Q: What is the starting design, and how does it sit on its target?

A: It is a 125-residue nanobody against a DUF4288 domain-containing protein from unclassified Methylococcaceae. Nothing here is measured: all structures and effects on binding are computed predictions.

Target sequence, possibly one domain of the protein: MVKHSEMLKIDGTYQIISAEAPVQLDNPVCDIDRETARQNALADAREDWGSDYSMVQYVLNKDMDAYDDICAMEKSAVYLEVLNEASSAWYPDFSMVKYSLEKDLEAYKDVQ

Starting nanobody: QVQLVESGGGSVQAGGSLRLSCAASGSIDVRYSLGWFRQAPGKEREGVAALLPLYDYTYYANSVKGRFTVSLDNAKNTVYLQMNSLKPEDTALYYCAAVFRFEPGLLSPENYDYWGQGTQVTVSA

Co-folded model of the target and the binder:
């Protein structure tokens, strides 16, 4: 667990951020602006569904619902740890990020 | 590795109902697309219904819309096909199928990698 002077992963390396640093990127999903996240999810949905525009729209809407759900959850230390791993694997597929996050959080509770 | 086992087929008079089940096991999860297909004698295999569990999305062939409903019981890893208002032309061998990932052509049999053995549905006039 990172101590109070947090380490942030930037470009594949951890960096120490001073107490006077203006921004900490602790949440790999919710610290990204919603419209930016939406554009990334849209590009991902288009890659999967191509010219099936109704499916692109449907999947995007599901992804953004998942983004909102992820960002409404309690942001505990274990949530952030699991979310970082899920996001690394699935970003910007927020439906899959949410699924992976919830599954791993439930598994964590079961082994306590 | 995914294994699919269908059940629930049988004989019924026109206007009747049947519910098919497809028990899925192995390394299947929410990322798999699931489908029901059928093949009548002398005909090619055709898509009936598809389900994308990750997105809670269902899609139906025009010939079965309003009569058939596909659903998933996540706790049992079992896909159901509720068939109502059955007609003689619904007589076929029904298959459950699965494929990893989400691809266009949800009712195209060539897109599915895993198949069950099939269950016979016979609808008499």
């Amino acid at each position: 667990m990172v101590k109070h002077s947090e380490m942030l992963k930037i470009d594949g390396t951890y960096q120490i951020i001073s107490a006077e640093a203006p921004v900490q990127l602790d949440n790999p999903v919710c610290d990204i602006d919603r419209e930016t996240a939406r554009q990334n999810a849209l590009a991902d949905a288009r890659e999967d569904w191509g010219s099936d525009y109704s499916m692109v729209q449907y999947v995007l809407n599901k992804d953004m619902d998942a983004y909102d759900d992820i960002c409404a959850m309690e942001k505990s230390a274990v949530y952030l740890e699991v979310l970082n791993e899920a996001s690394s694997a699935w970003y910007p597929d927020f439906s899959m990020v949410k699924y992976s996050l919830e599954k791993d959080l439930e598994a964590y509770k079961d082994v306590q | 590795q995914v294994q699919l086992v269908e059940s629930g087929g049988g004989s019924v008079q026109a206007g009747g109902s049947l519910r098919l089940s497809c028990a899925a096991s192995g390394s299947i999860d929410v990322r798999y697309s699931l489908g029901w297909f059928r093949q009548a004698p002398g005909k090619e295999r055709e898509g009936v219904a598809a389900l994308l569990p990750l997105y809670d999305y269902t899609y139906y062939a025009n010939s079965v819309k309003g009569r058939f409903t596909v659903s998933l019981d996540n706790a049992k890893n079992t896909v159901y096909l509720q068939m109502n208002s059955l007609k003689p032309e619904d007589t076929a061998l029904y298959y459950c199928a699965a494929v990893f990932r989400f691809e266009p052509g949800l009712l195209s049999p060539e897109n599915y990698d895993y198949w069950g053995q099939g269950t016979q549905v016979t609808v008499s006039a």

Residues are numbered sequentially along each chain, not by an antibody scheme. The nanobody meets a mostly helical surface. Its CDR1 lies against target W90, M96 and Y99, while CDR2 spans target W49, M55, Y58, V59, K62, S95 and M96. CDR3 gathers around target W49, and its R101 forms a salt bridge with target D48.

Q: What does L52P do in CDR2?

A: Binder L52 rests against target W49. Proline is predicted to weaken binding sharply, and the variant has no reliable placement. Its ring probably cannot reach the tryptophan as leucine does, and may also distort the loop.

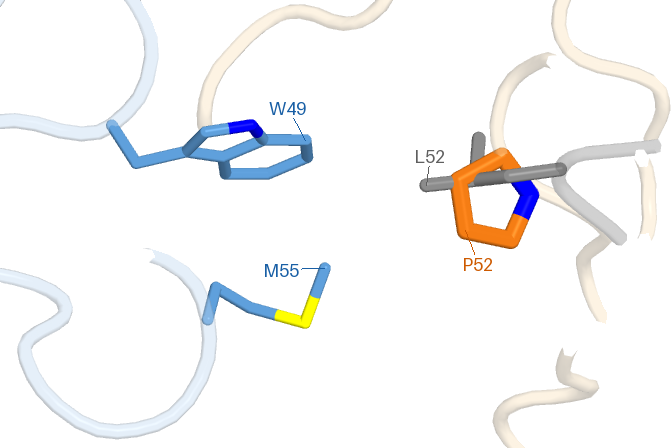
L52P near target W49 and M55, with the variant laid onto the earlier pose, the old side chain gray, the new one orange and target residues blue. Dashes in these pictures mark polar contacts in a single prediction; a bond that most other predictions lack is treated as absent in the text.

Q: What about Y55W/Y57V?

A: Binder Y55 contacts target V59, K62 and S95, and makes a backbone hydrogen bond to target Y58. Binder Y57 lies against target M55 and Y58. Together the swaps are predicted to weaken binding greatly, leaving the arrangement uncertain. One ring grows and the other disappears, so either could spoil the fit.

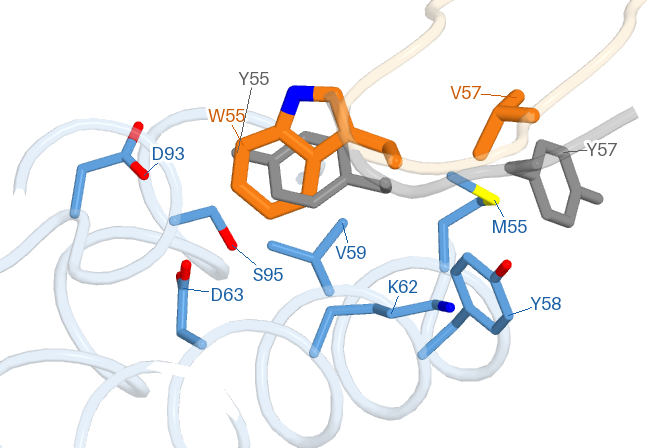
Y55W/Y57V with target M55, Y58, V59, K62 and S95.

Q: And S108D in CDR3?

A: Binder S108 has no lasting contact with the target. Aspartate is predicted to strengthen binding, so this variant becomes the running best. It makes no regular contact either, and binder R101 loses its salt bridge to target D48. The contacts do not explain the gain.

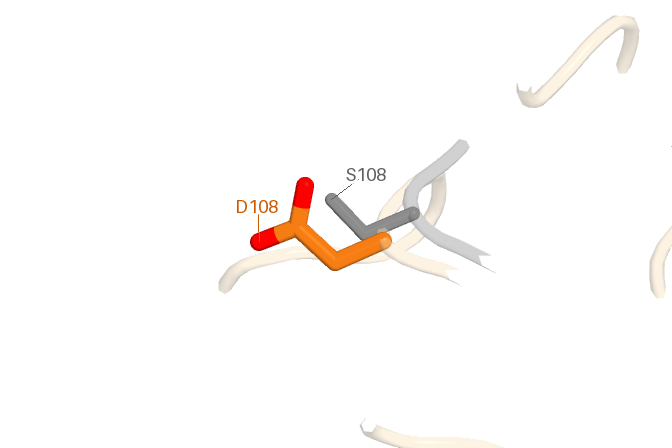
S108D, with no target residue near enough to draw.

Q: How does Y55W/Y57D compare with that?

A: It replaces the binder tyrosines lying along target M55, Y58, V59, K62 and S95, and is predicted to weaken binding. The nanobody repositions. Its W55 hydrogen-bonds to target S95, while its D57 and R101 form salt bridges with target K62 and D93, respectively. However, binder L52 and L106 leave target W49, and binder D56 loses its backbone bond to target Y58. The new polar links apparently cannot repay those losses.

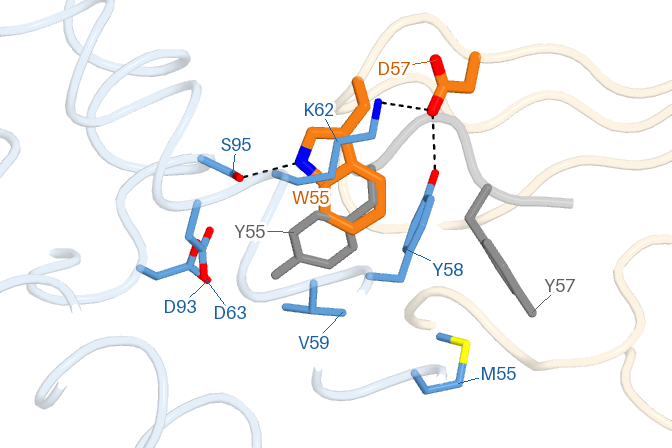
Y55W/Y57D with target M55, Y58, K62 and S95.

Q: What happens with Y55K/F102L?

A: Binder Y55 sits by target V59, K62 and S95, and F102 in CDR3 touches target W49. Predicted binding is far weaker, with no dependable pose. Lysine might be repelled by target K62, and leucine offers the tryptophan less surface, but their effects cannot be separated.

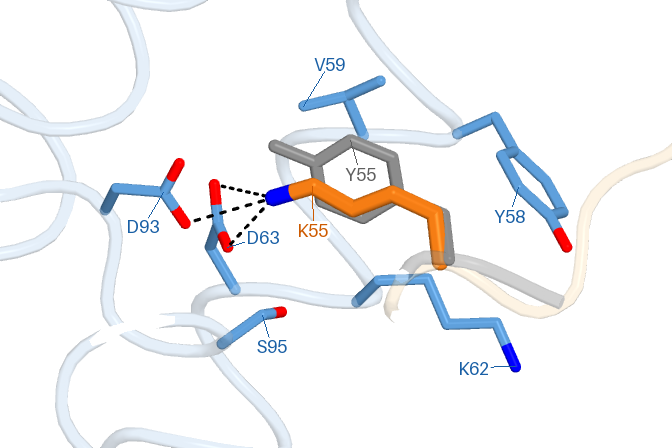
Y55K with target Y58, V59, K62 and S95.

Q: And L52M/L54Q?

A: These CDR2 leucines contact target W49 and target S95 and M96, respectively. The pair is predicted to weaken binding. Binder M52 keeps the tryptophan contact, and Q54 hydrogen-bonds to target D93 and S95 while still touching M96. Binder L106 comes away from target W49. Burying a polar group costs it its bonds to water, which may cancel the benefit of the new ones.

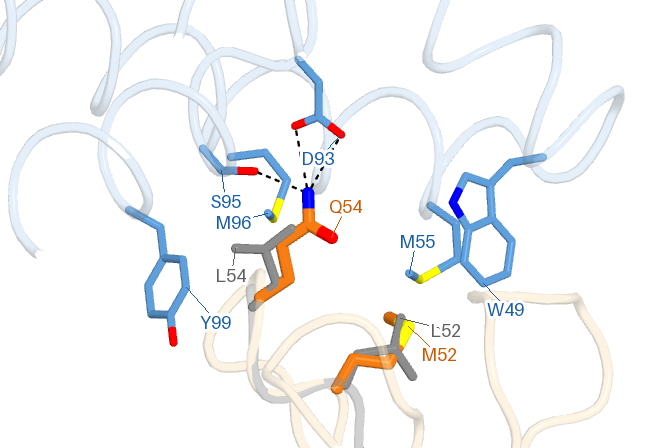
L52M/L54Q with target W49, D93, S95 and M96.

Q: What does L54Y/L106Y do?

A: Binder L54 nestles against target S95 and M96, and L106 in CDR3 against target W49. The tyrosines are predicted to weaken binding severely, and no convincing complex emerges. A rigid ring may be too bulky at either site.

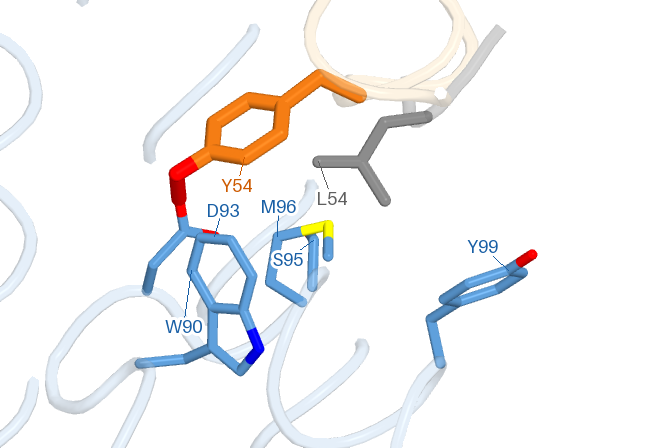
L54Y with target W90, D93, S95, M96 and Y99.

Q: What about L54F alone?

A: This changes only the leucine beside target S95 and M96. A large loss of binding is predicted, with the placement unresolved. Phenylalanine is hydrophobic too, so shape is the likely problem, which could also account for the preceding variant.

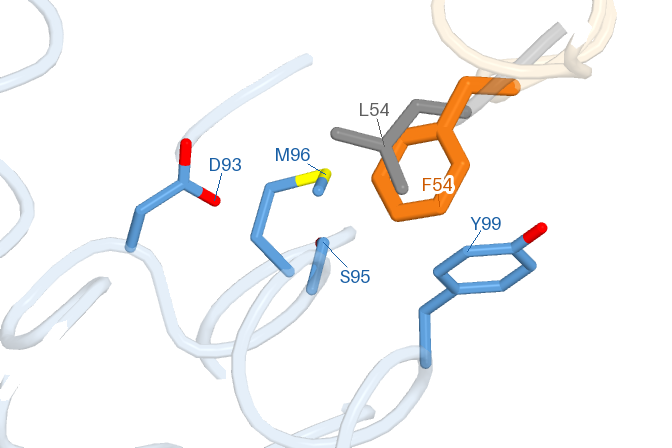
L54F with target D93, S95, M96 and Y99.

Q: How does L52E fare?

A: It swaps the binder leucine touching target W49, and is predicted to weaken binding greatly. The nanobody settles differently, with its E52 hydrogen-bonded to target Y58. Binder Y55 now lies against that tyrosine but loses its backbone bond to it, along with its contacts to target V59 and S95. A charged group seems a poor substitute for hydrocarbon beside the tryptophan.

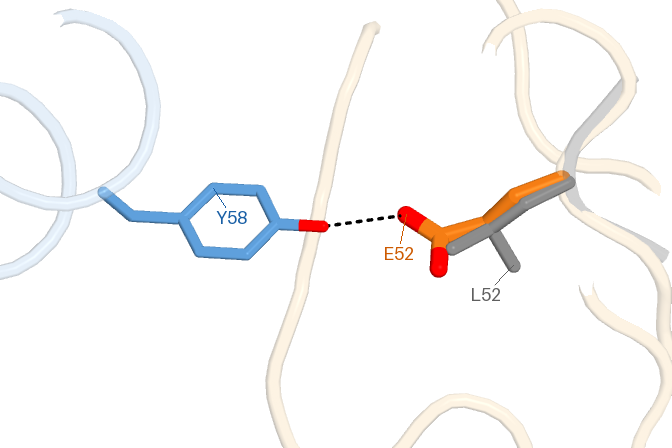
L52E with target Y58, the old binder laid onto the new pose.

Q: And Y57R/L106M?

A: Binder Y57 covers target M55 and Y58, while L106 meets target W49. Binding is predicted to weaken. In an altered pose, binder R57 comes close to target K62, also positive, and binder M106 and L52 no longer hold target W49. Binder N74 gains a hydrogen bond to target Y99, but binder Y55 loses its backbone bond to target Y58. Repulsion and lost packing may both contribute.

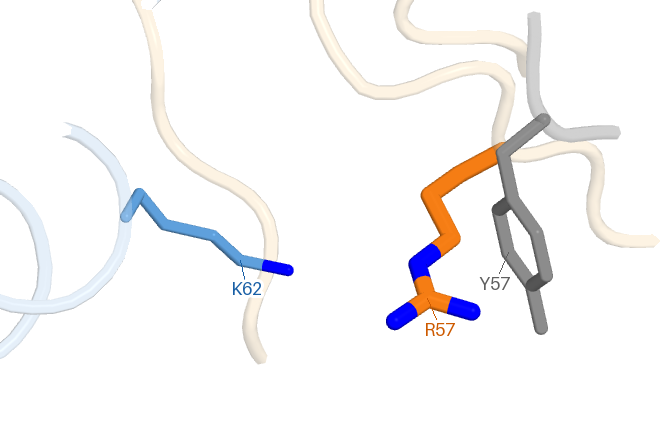
Y57R with target K62, the old binder laid onto the new pose.

Q: What does S33R do in CDR1?

A: Binder S33 makes no consistent target contact. Arginine is predicted to strengthen binding greatly, and joins S108D in the running best. It does not engage the target itself, though binder F102 gains a contact with target D48. An indirect effect on CDR3 is possible, but the contacts say little about so large a gain.

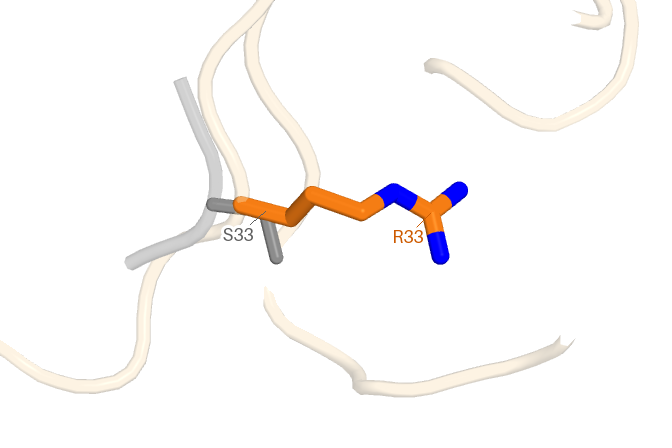
S33R, with no target residue close enough to show.

Q: What about V30F/L52D?

A: In the running best, binder V30 in CDR1 touches target M96 and Y99, and L52 touches target W49. The prediction is much weaker binding, without a trustworthy pose. Aspartate probably suits the tryptophan as poorly as glutamate does, though the bulkier residue at binder position 30 may share the blame.

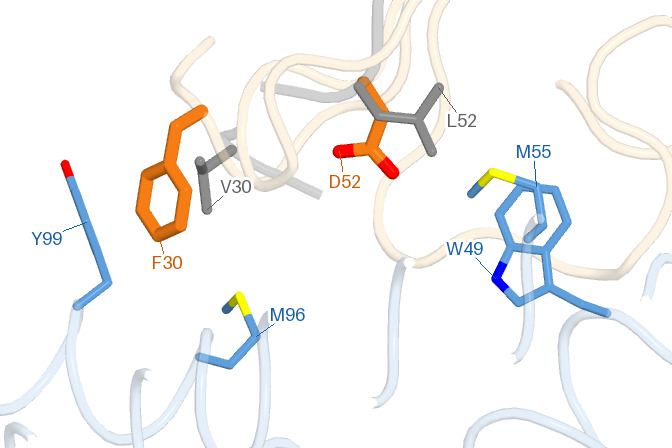
V30F/L52D with target W49, M55, M96 and Y99.

Q: And Y57S by itself?

A: It removes the binder ring lying against target M55 and Y58. That is predicted to weaken binding drastically, and the nanobody finds no well-defined position. Serine keeps a hydroxyl, so the broad aromatic surface is probably what matters.

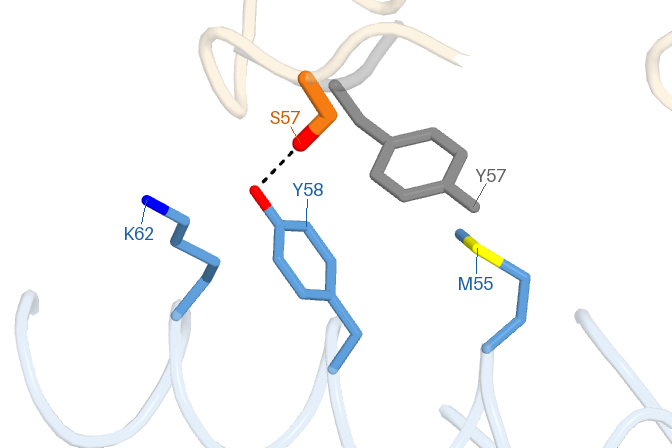
Y57S with target M55, Y58 and K62.

Q: How does V30F/P104V turn out?

A: Binder V30 meets target M96 and Y99, and P104 in CDR3 meets target W49 and D52. Binding is predicted to weaken sharply. Binder F30 holds no regular contact, V104 only grazes target D48 and W49, and binder F102 loses both of those partners. Proline may brace CDR3 against the tryptophan, although neither swap is tried alone.

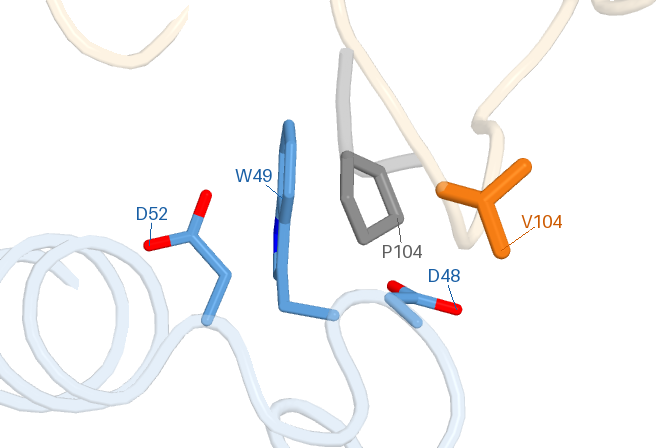
P104V with target D48, W49 and D52.

Q: What about R33T/F100S?

A: Neither binder R33 nor F100 in CDR3 stays in contact with the target. The pair is predicted to strengthen binding, and is carried forward with S108D as the running best. The new residues also stay clear of the target, so contacts offer no explanation, and neither swap can be credited alone. Arginine is evidently dispensable in this combination.

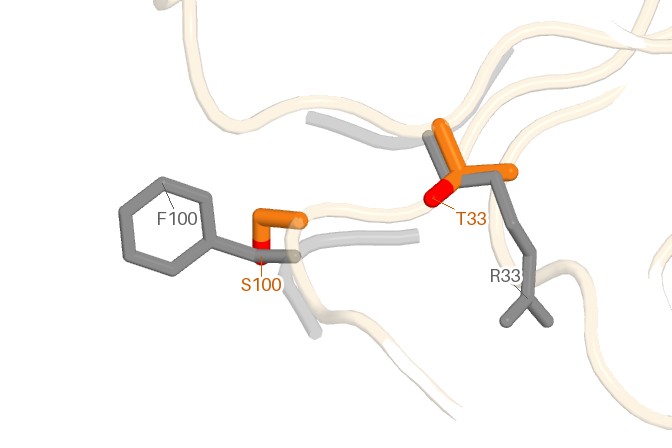
R33T/F100S, with no target residue within drawing range.

Q: And Y55I/L106W?

A: Binder Y55 touches target V59, K62 and S95, and L106 touches target W49. These swaps are predicted to weaken binding greatly. Binder I55 keeps the backbone bond to target Y58 but gives up V59 and S95. Binder W106 reaches target W49 and M55, yet binder L52 loses target W49, and binder F102 and P104 lose target D48 and D52, respectively. The large ring may crowd its neighbors while isoleucine underfills the tyrosine's site.

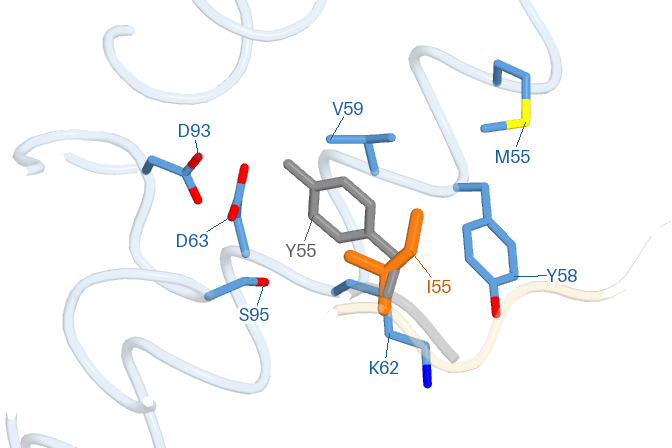
Y55I with target M55, Y58, V59, K62 and S95.

Q: What does R31T do?

A: Binder R31 in CDR1 lies against target W90 and M96. Threonine is predicted to weaken binding, although it touches the same residues and binder V30 picks up target M96. Arginine's long chain and flat, charged tip may cover the tryptophan better, but the contacts alone do not show why.

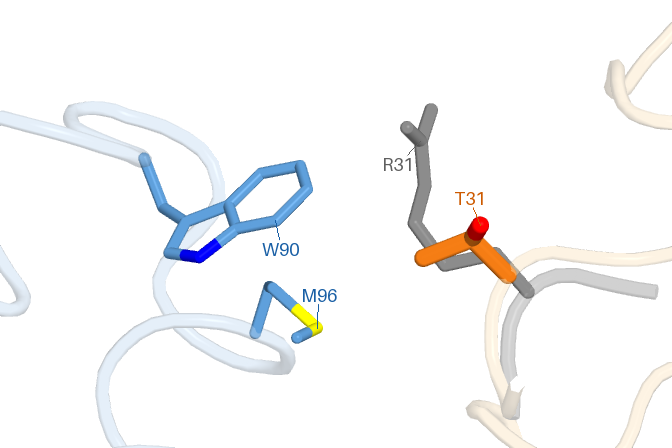
R31T with target W90 and M96.

Q: What about Y55M/E103W?

A: Binder Y55 contacts target Y58, V59, K62 and S95, whereas E103 in CDR3 just brushes target D48 and W49. Predicted binding falls steeply. Binder M55 keeps most of the tyrosine's partners but loses target S95, and W103 hardly reaches target W49. Binder P104 also leaves target D52. The added ring seems to buy little, while methionine may fill the tyrosine's space less well.

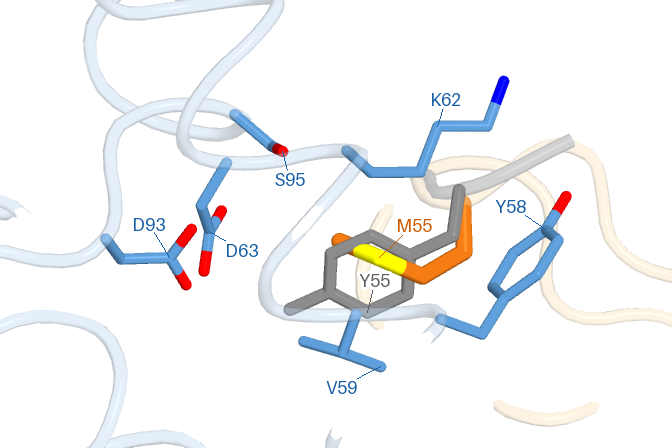
Y55M with target Y58, V59, K62 and S95.

Q: And E103S?

A: This shortens the binder glutamate that skims target D48 and W49. Predicted binding is essentially unchanged, so the running best stands. Serine touches them just as lightly, and binder P104 loses target D52 at no clear cost. The glutamate side chain probably contributes little.

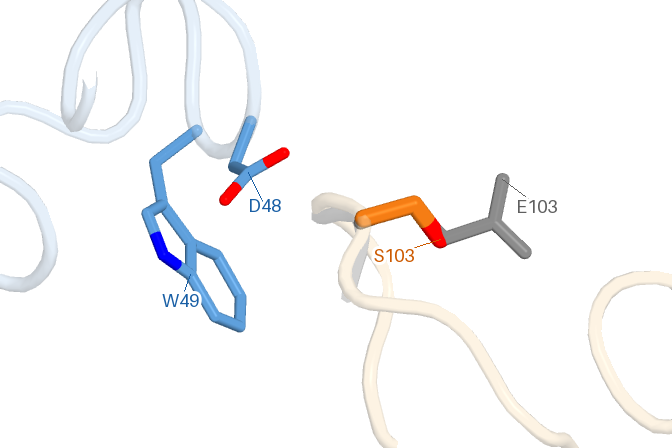
E103S with target D48 and W49.

Q: Which design is best overall?

A: The one carrying S33T/F100S/S108D relative to the start. It is predicted to bind far more strongly, and its modelled interface is confident.

Final nanobody: QVQLVESGGGSVQAGGSLRLSCAASGSIDVRYTLGWFRQAPGKEREGVAALLPLYDYTYYANSVKGRFTVSLDNAKNTVYLQMNSLKPEDTALYYCAAVSRFEPGLLDPENYDYWGQGTQVTVSA

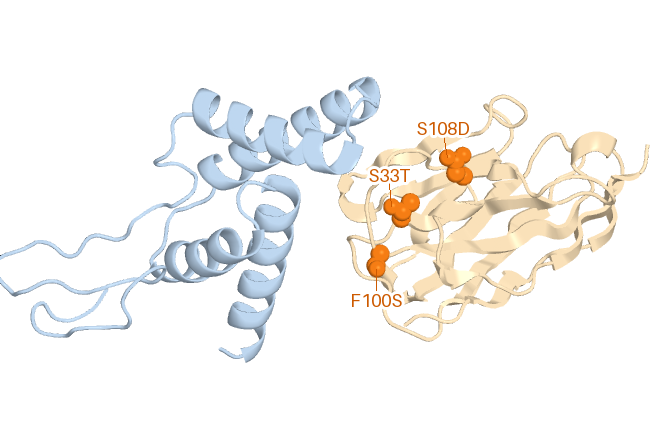
The final complex, with the target pale blue, the binder pale orange and side chains that differ from the start as orange spheres.

Q: What does this target want from a binder?

A: The predictions favor hydrophobic cover for target W49, supplied by binder L52, F102, P104 and L106. They favor leucine at binder position 54 beside target S95 and M96, and tyrosines at binder positions 55 and 57 along the helical stretch from target M55 to K62, with backbone bonds from binder Y55 and D56 to target Y58. In CDR1 they favor R31 against target W90 and M96, and compact V30 by target Y99. Binder positions 30, 55, 102, 104 and 106 change only in pairs, so those preferences are less certain.

The predictions argue against proline or acids at binder position 52, aromatic rings at 54, losing the ring at 57, and trading packing for hydrogen bonds or salt bridges. Binder position 103 tolerates serine. The predicted gains all come from swaps at binder positions 33, 100 and 108, which lie off the contact surface, so the favored approach is to preserve the contacting side chains and vary the loop residues around them.